Nanobody variants against a tetratricopeptide repeat protein

How can one binder cover exposed aromatic rings while satisfying the charged side chains between them? That is the problem posed by a mostly helical site on this tetratricopeptide repeat protein from Actinomycetes. All structures and outcomes here are computed, and none rests on a binding measurement.

The target, possibly one domain of the protein: MMAEDLTRIYDRATFLFDNKEFVKAAELFAQLAQEEPDHLEVRMWLARAYYHSAQLGRAEEVLEAVVDRWPSEAYAHLLLARTLQRAGRADEGRQHLKIAEAMGLTE

The starting nanobody: EVQLVESGGGVVQPGGSLRLSCAASGFTLSIAAMYWYRQAAGIERELIASIFGNGGTMYVDSVKGRFTISRDNSENTMYLQMNSLRAEDTGLYYCASLFHLEDDENGKTTRYWGQGTLVTVSS

Predicted complex (target, then binder):
């Protein structure tokens, strides 16, 4: 509970992500998600960090929870579909891709 | 082209107030995460306030209760209201945004910075 400021951890995590240190970024974003469980932006960062570090199972778990809790978050549906596609399970993500497209996200 | 332009900096006495503005162009502010950073002389730039697409905010402890980040989507402008200013608040203040390109394969994230606006708190 902390000694360290959550905003400083967030800033460090985003700079790690920018430098393509996705595993280290994911570790910090996971810490932030534990401290602030209802924080959509942190959970999206975490999913992106897992996705870009090829931790596709972990990305899927985070994104499934995000779309369940925030079903109108179009980017979460898109990233979930892309995660499943990368994992060779594109069929399972097709409904999410359609949802993202209906909300105005394409490609 | 994405541009961020800060304004509103100046010289103020301790205990005073200033309102900084960050005018955005080249993207729609209402869905982007936006940030204020500050940099005091000889110190690394630090994140002090964030506003997220859903309206949520995050502040570093040293400004919590004194600074308020907000945005006006109709003017595509973000603000930082700074109250109860202290000498240690002196520094160059930057707005920033993260803009994601659609291509996720390489983790493309573009961070845009303004030029900064100077805040001097002195008696």
């Amino acid at each position: 509970m902390m000694a360290e400021d959550l905003t400083r951890i967030y800033d460090r995590a985003t700079f790690l992500f920018d430098n393509k240190e996705f595993v280290k970024a994911a570790e910090l974003f996971a810490q932030l998600a534990q401290e602030e469980p209802d924080h959509l932006e942190v959970r999206m960062w975490l999913a992106r960090a897992y996705y870009h570090s090829a931790q596709l199972g972990r990305a899927e778990e985070v994104l499934e929870a995000v779309v369940d809790r925030w079903p109108s978050e179009a980017y979460a549906h898109l990233l979930l579909a892309r995660t499943l596609q990368r994992a060779g399970r594109a069929d399972e993500g097709r409904q999410h891709l359609k949802i993202a497209e209906a909300m105005g996200l394409t490609e | 082209e994405v541009q961020l332009v800060e304004s509103g900096g100046g010289v103020v006495q301790p205990g005073g107030s200033l309102r900084l503005s960050c005018a955005a162009s080249g993207f729609t502010l209402s869905i982007a995460a936006m940030y204020w950073y500050r940099q005091a002389a000889g110190i690394e730039r630090e994140l002090i306030a964030s506003i997220f697409g859903n309206g949520g905010t995050m502040y570093v402890d040293s400004v919590k209760g004194r600074f308020t980040i907000s945005r006006d989507n109709s003017e595509n402008t973000m603000y930082l209201q700074m109250n109860s200013l202290r000498a240690e608040d002196t520094g160059l203040y930057y707005c920033a945004s993260l803009f994601h390109l659609e291509d996720d394969e390489n983790g493309k994230t573009t961070r845009y910075w303004g030029q900064g606006t100077l805040v001097t708190v002195s008696s």

Numbering is sequential along each chain, not by an antibody scheme, and residues are the binder's unless marked as the target's. Each step is compared with the current lead, initially the starting nanobody.

Step 1. What does Y59→R + R111→K do? Prediction: The modelled interaction gets much weaker, with no reliable pose. Y59 makes a backbone hydrogen bond to target T7, while R111 in CDR3 hydrogen-bonds to target T14, rests on target F15 and forms a salt bridge with target D18. Lysine keeps the charge but may not reproduce that network.

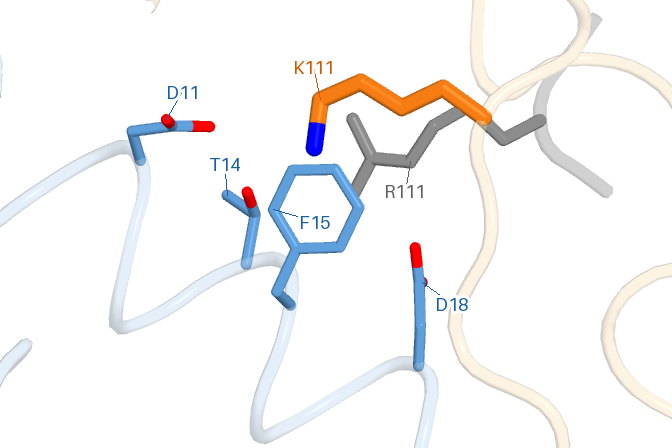
R111→K overlaid on the earlier pose near target D11, T14, F15 and D18, with the old side chain gray, the new orange and target residues blue. Dashes in these pictures mark polar contacts in a single prediction; the text counts only contacts that most of the models share.

Step 2. How does A33→S + N54→D fare? Prediction: It binds better in the model and becomes the current lead. In CDR1, S33 hydrogen-bonds to target E41, which alanine only grazed. In CDR2, D54 sits more fully against target L40. Either could contribute.

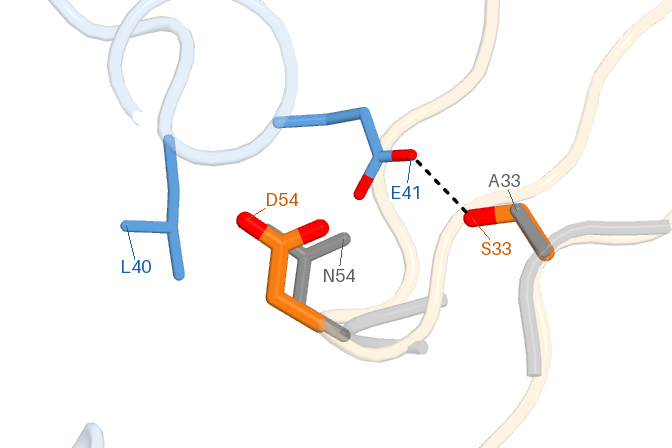
A33→S + N54→D beside target L40 and E41.

Step 3. What follows from S33→Y + F52→N + D54→F? Prediction: Expected binding is far worse, and the placement uncertain. The swaps remove the serine bonded to target E41, the ring against target Y10, H39 and E41, and the aspartate beside target L40. Lost packing and crowding are both plausible causes.

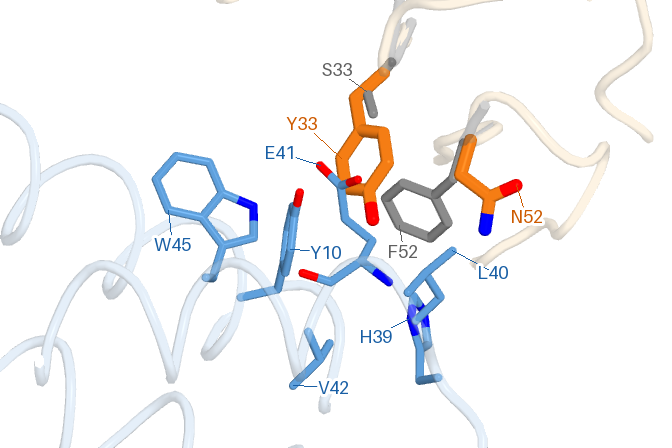
F52→N + S33→Y overlaid on the earlier pose near target Y10, H39 and E41.

Step 4. What about H100→E + N106→Y in CDR3? Prediction: The modelled interaction weakens sharply, leaving no trustworthy pose. H100 lay against target R48, and N106 made a backbone hydrogen bond to target K20. Glutamate might seem suited to arginine, so these contacts do not explain the loss.

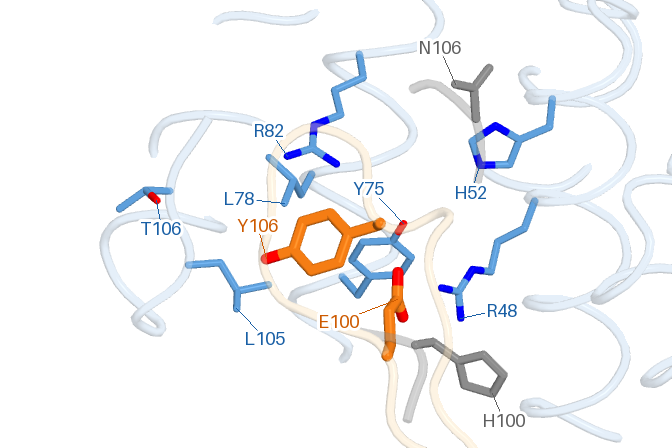
H100→E + N106→Y overlaid on the earlier pose near target R48, H52, Y75 and R82.

Step 5. How does A32→Y + L101→D compare? Prediction: The modelled interaction gets stronger, making this the current lead. Neither position holds a steady target contact before or after. Elsewhere, L98 gains packing against target T14 and D103 a salt bridge with target R82, suggesting an indirect effect on CDR3.

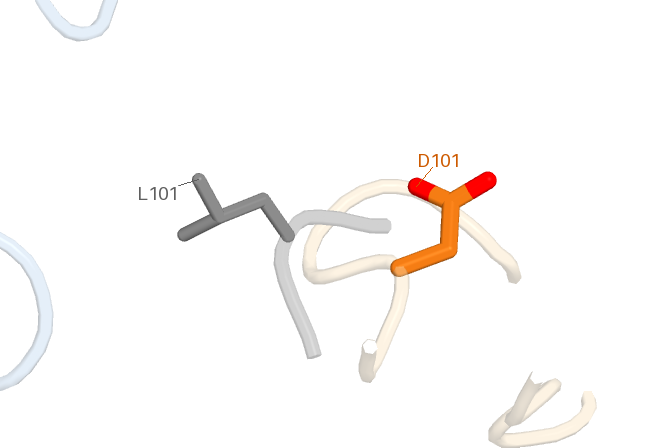
L101→D, with no target residue close enough to draw.

Step 6. What happens with D54→W + R111→Y? Prediction: The variant is expected to bind far worse and cannot be placed reliably. Tyrosine cannot replace the salt bridge from R111 to target D18, and tryptophan may be too large beside target L40.

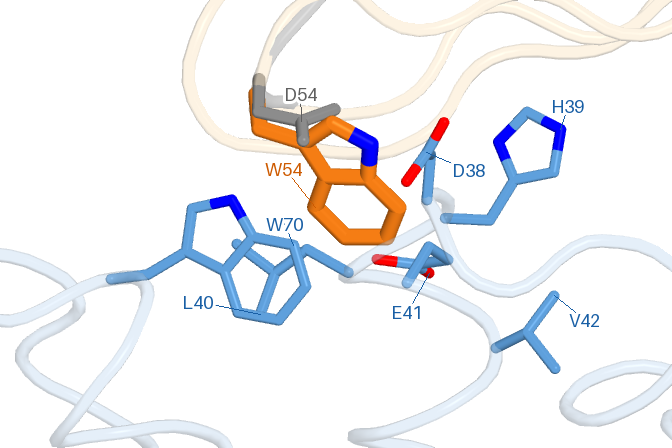
D54→W overlaid on the earlier pose near target H39, L40 and E41.

Step 7. And with D54→V + G107→Y + R111→L? Prediction: Modelled binding is much worse, with no dependable pose. Leucine lacks arginine's polar groups, valine replaces the aspartate against target L40, and tyrosine adds bulk where G107 skimmed target F17, K20, F22 and H52. Their effects cannot be separated.

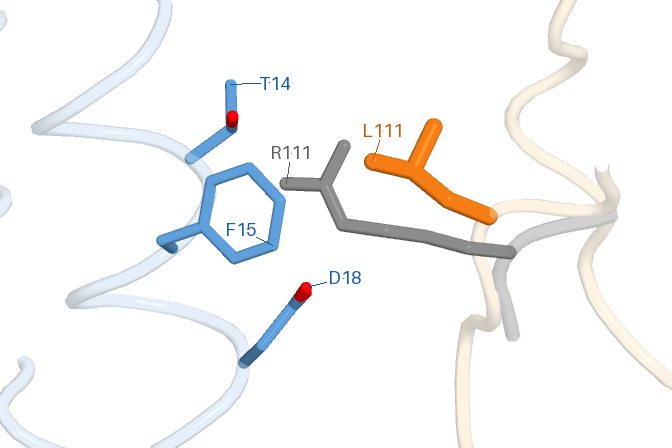
R111→L overlaid on the earlier pose near target T14, F15 and D18.

Step 8. What does Y59→P + G107→F change? Prediction: The modelled interaction becomes much weaker. P59 keeps the backbone bond to target T7, and F107 reaches target Y51, H52 and L79. However, D103 loses its salt bridge to target R82 and N106 its backbone bond to target K20, so accommodating the ring may displace CDR3.

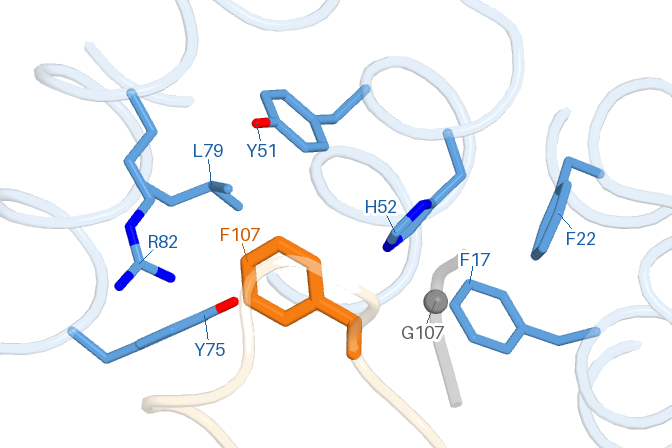
G107→F among target F17, Y51, H52 and L79.

Step 9. How does S33→R + Y35→N + E102→W fare? Prediction: Far worse binding is expected, in a different pose. Position 33 leaves target E41 for target D11, T14, F15 and D18, while position 35 loses its hold on target Y10. Position 102 moves from target Y75 and R82 to the patch around target T7 and Y10. The new contacts apparently do not repay the old.

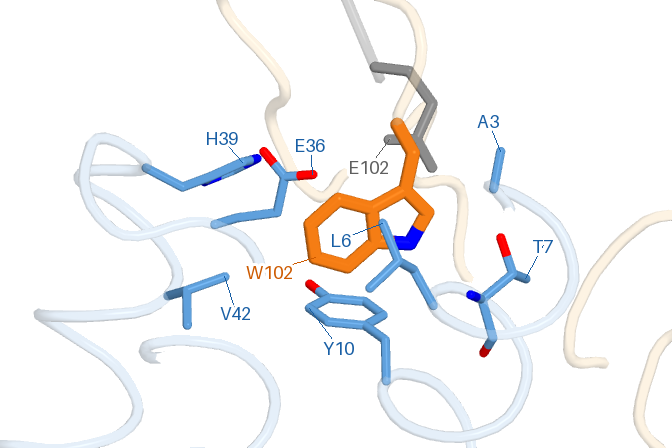
E102→W near target L6, T7, Y10 and H39, with the old binder overlaid on the new pose.

Step 10. What comes of Y59→S + G107→H? Prediction: The modelled interaction weakens greatly. S59 retains the backbone bond to target T7, and H107 meets target F17 and hydrogen-bonds to target H52. Yet framework V60 and D61 lose contacts with target T7, R8 and D5, suggesting a local gain at a distant cost.

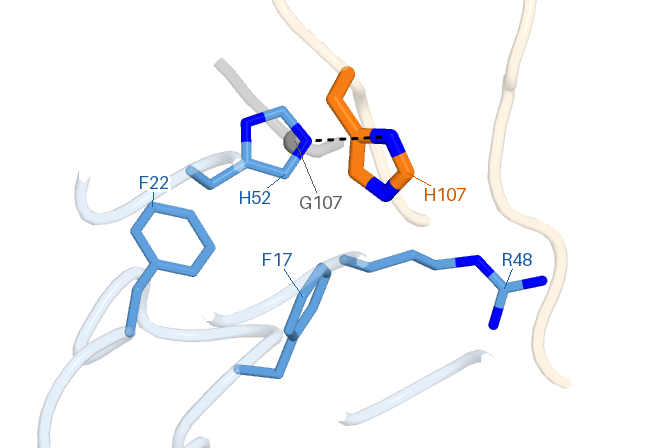
G107→H beside target F17, F22, R48 and H52.

Step 11. What does D54→G + H100→Y + N106→D do? Prediction: The variant is expected to bind better and becomes the current lead. Like histidine, Y100 lies against target F17, W45 and R48, but it also reaches target H52 and hydrogen-bonds there instead of to target R48. G54 gives up target L40, while D106 keeps the backbone bond to target K20. Tyrosine's reach is a plausible cause, though not isolated.

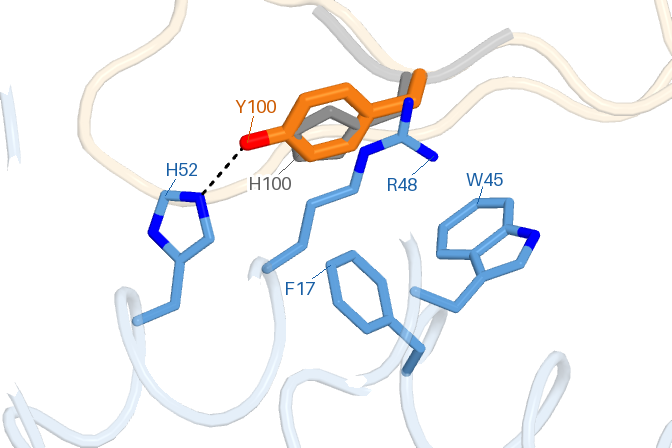
H100→Y among target F17, W45, R48 and H52.

Step 12. How does M58→N + Y100→W compare? Prediction: Computed binding is far worse, and the pose unresolved. Asparagine is shorter and more polar than the methionine that covered target T7 and Y10. Tryptophan is bulkier than tyrosine and may not preserve the bond to target H52.

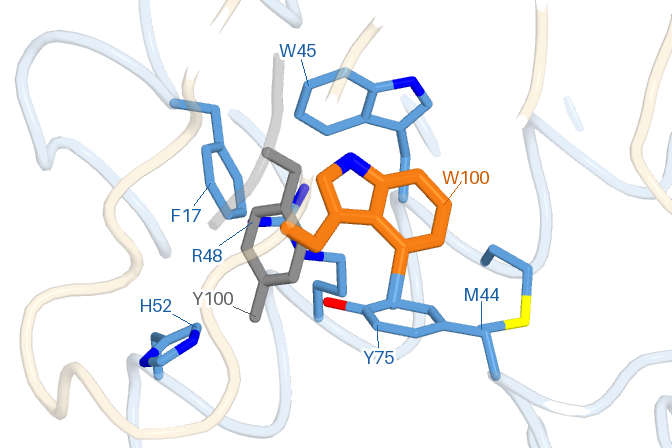
Y100→W near target F17, W45, R48 and H52.

Step 13. What about D106→F + R111→L? Prediction: A much weaker modelled interaction results, without a credible pose. Leucine cannot supply arginine's bonds to target T14 and D18, and phenylalanine may disturb the backbone bond to target K20.

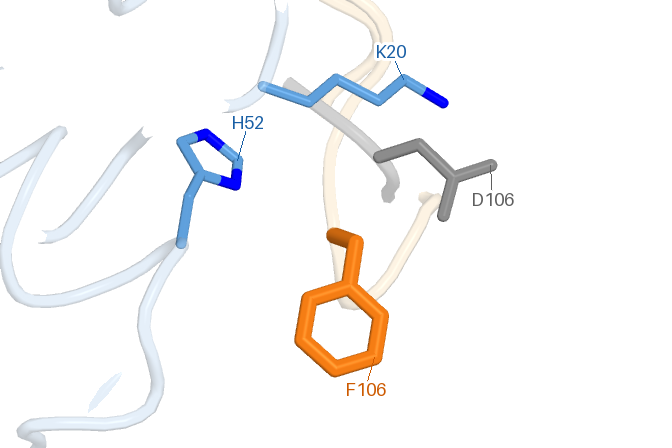
D106→F near target K20 and H52.

Step 14. What follows from D103→N + T109→V? Prediction: The nanobody is expected to bind far worse. At 103, the salt bridge with target R82 becomes a hydrogen bond. V109 touches target F17 and D18 but loses threonine's hydrogen bond to the latter and its contact with target W45. E102 also loses its salt bridge to target R48. Similar shape seems a poor substitute for polar chemistry.

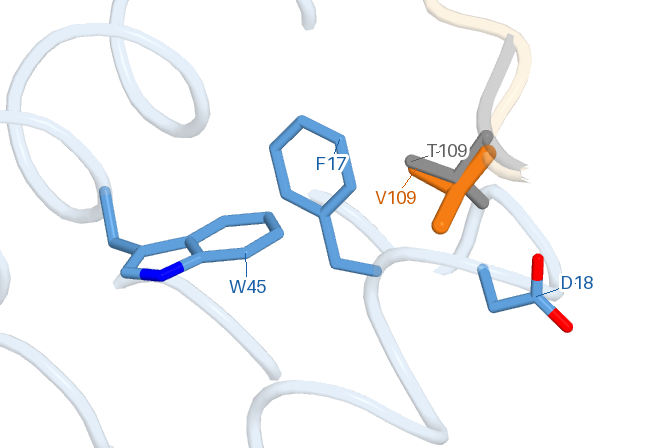
T109→V beside target F17, D18 and W45.

Step 15. What happens with G53→S + L98→I + E105→D? Prediction: Modelled binding is essentially unchanged, and the current lead stays. S53 only brushes target E41, I98 still meets target T14 and W45, and D105 preserves the backbone bond to target H52.

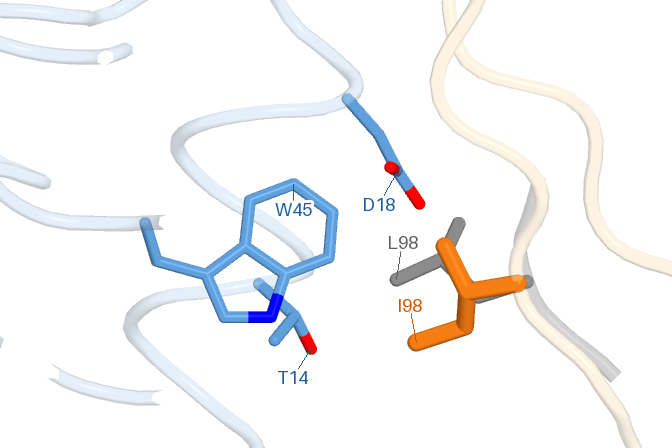
L98→I beside target T14, D18 and W45.

Step 16. How does E102→L + E105→T fare? Prediction: The modelled interaction gets weaker. L102 keeps the packing against target Y75 and backbone bond to target R82, but cannot form a salt bridge with target R48. T105 loses the backbone bond to target H52. Either loss could matter.

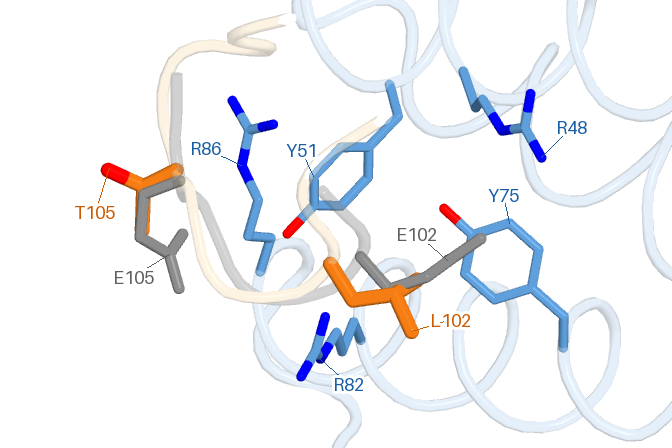
E102→L + E105→T near target R48, Y75 and R82.

Step 17. What does Y35→E + S50→M change? Prediction: Much worse binding is expected. Y35 both leaned on and hydrogen-bonded to target Y10, which glutamate hardly reaches. M50 packs against that ring more than serine did, apparently without compensating, and Y37, V60 and R111 each lose contact with part of the site.

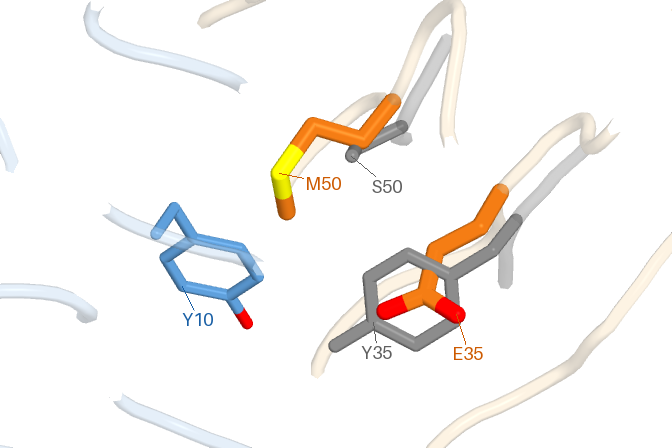
Y35→E + S50→M beside target Y10.

The best design overall comes from step 11 and is predicted to bind far better than the start, with a confidently modelled interface. It carries A32→Y + A33→S + N54→G + H100→Y + L101→D + N106→D.

Its sequence: EVQLVESGGGVVQPGGSLRLSCAASGFTLSIYSMYWYRQAAGIERELIASIFGGGGTMYVDSVKGRFTISRDNSENTMYLQMNSLRAEDTGLYYCASLFYDEDDEDGKTTRYWGQGTLVTVSS

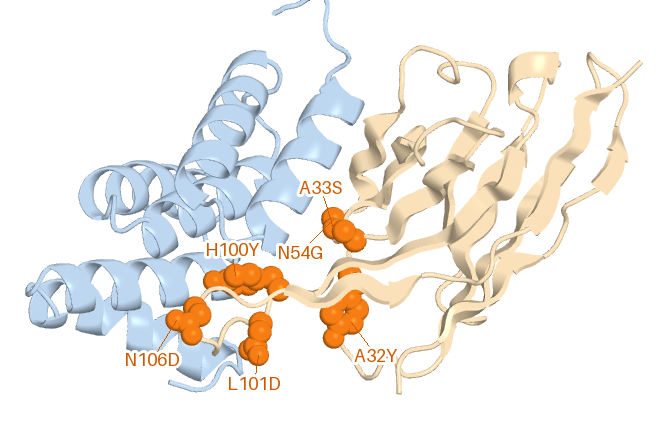
The final complex, target pale blue and binder pale orange, with side chains that differ from the start as orange spheres.

The predictions favor aromatic and hydrophobic side chains at Y35, Y37, L47, F52 and M58, covering the patch around target Y10, with a small hydrogen-bond donor at 33 facing target E41. In CDR3 they favor leucine or isoleucine at 98, tyrosine at 100 and threonine at 109, around target W45. They also favor matched charges: R111 opposite target D18, and E102 and D103 opposite target R48 and R82.

Because the swaps come in groups, individual preferences remain inferences. Still, the predictions argue against replacing R111 or Y35, putting a ring at 107, or neutralizing 102 or 103. Added contact does not appear to help when it costs existing bonds elsewhere.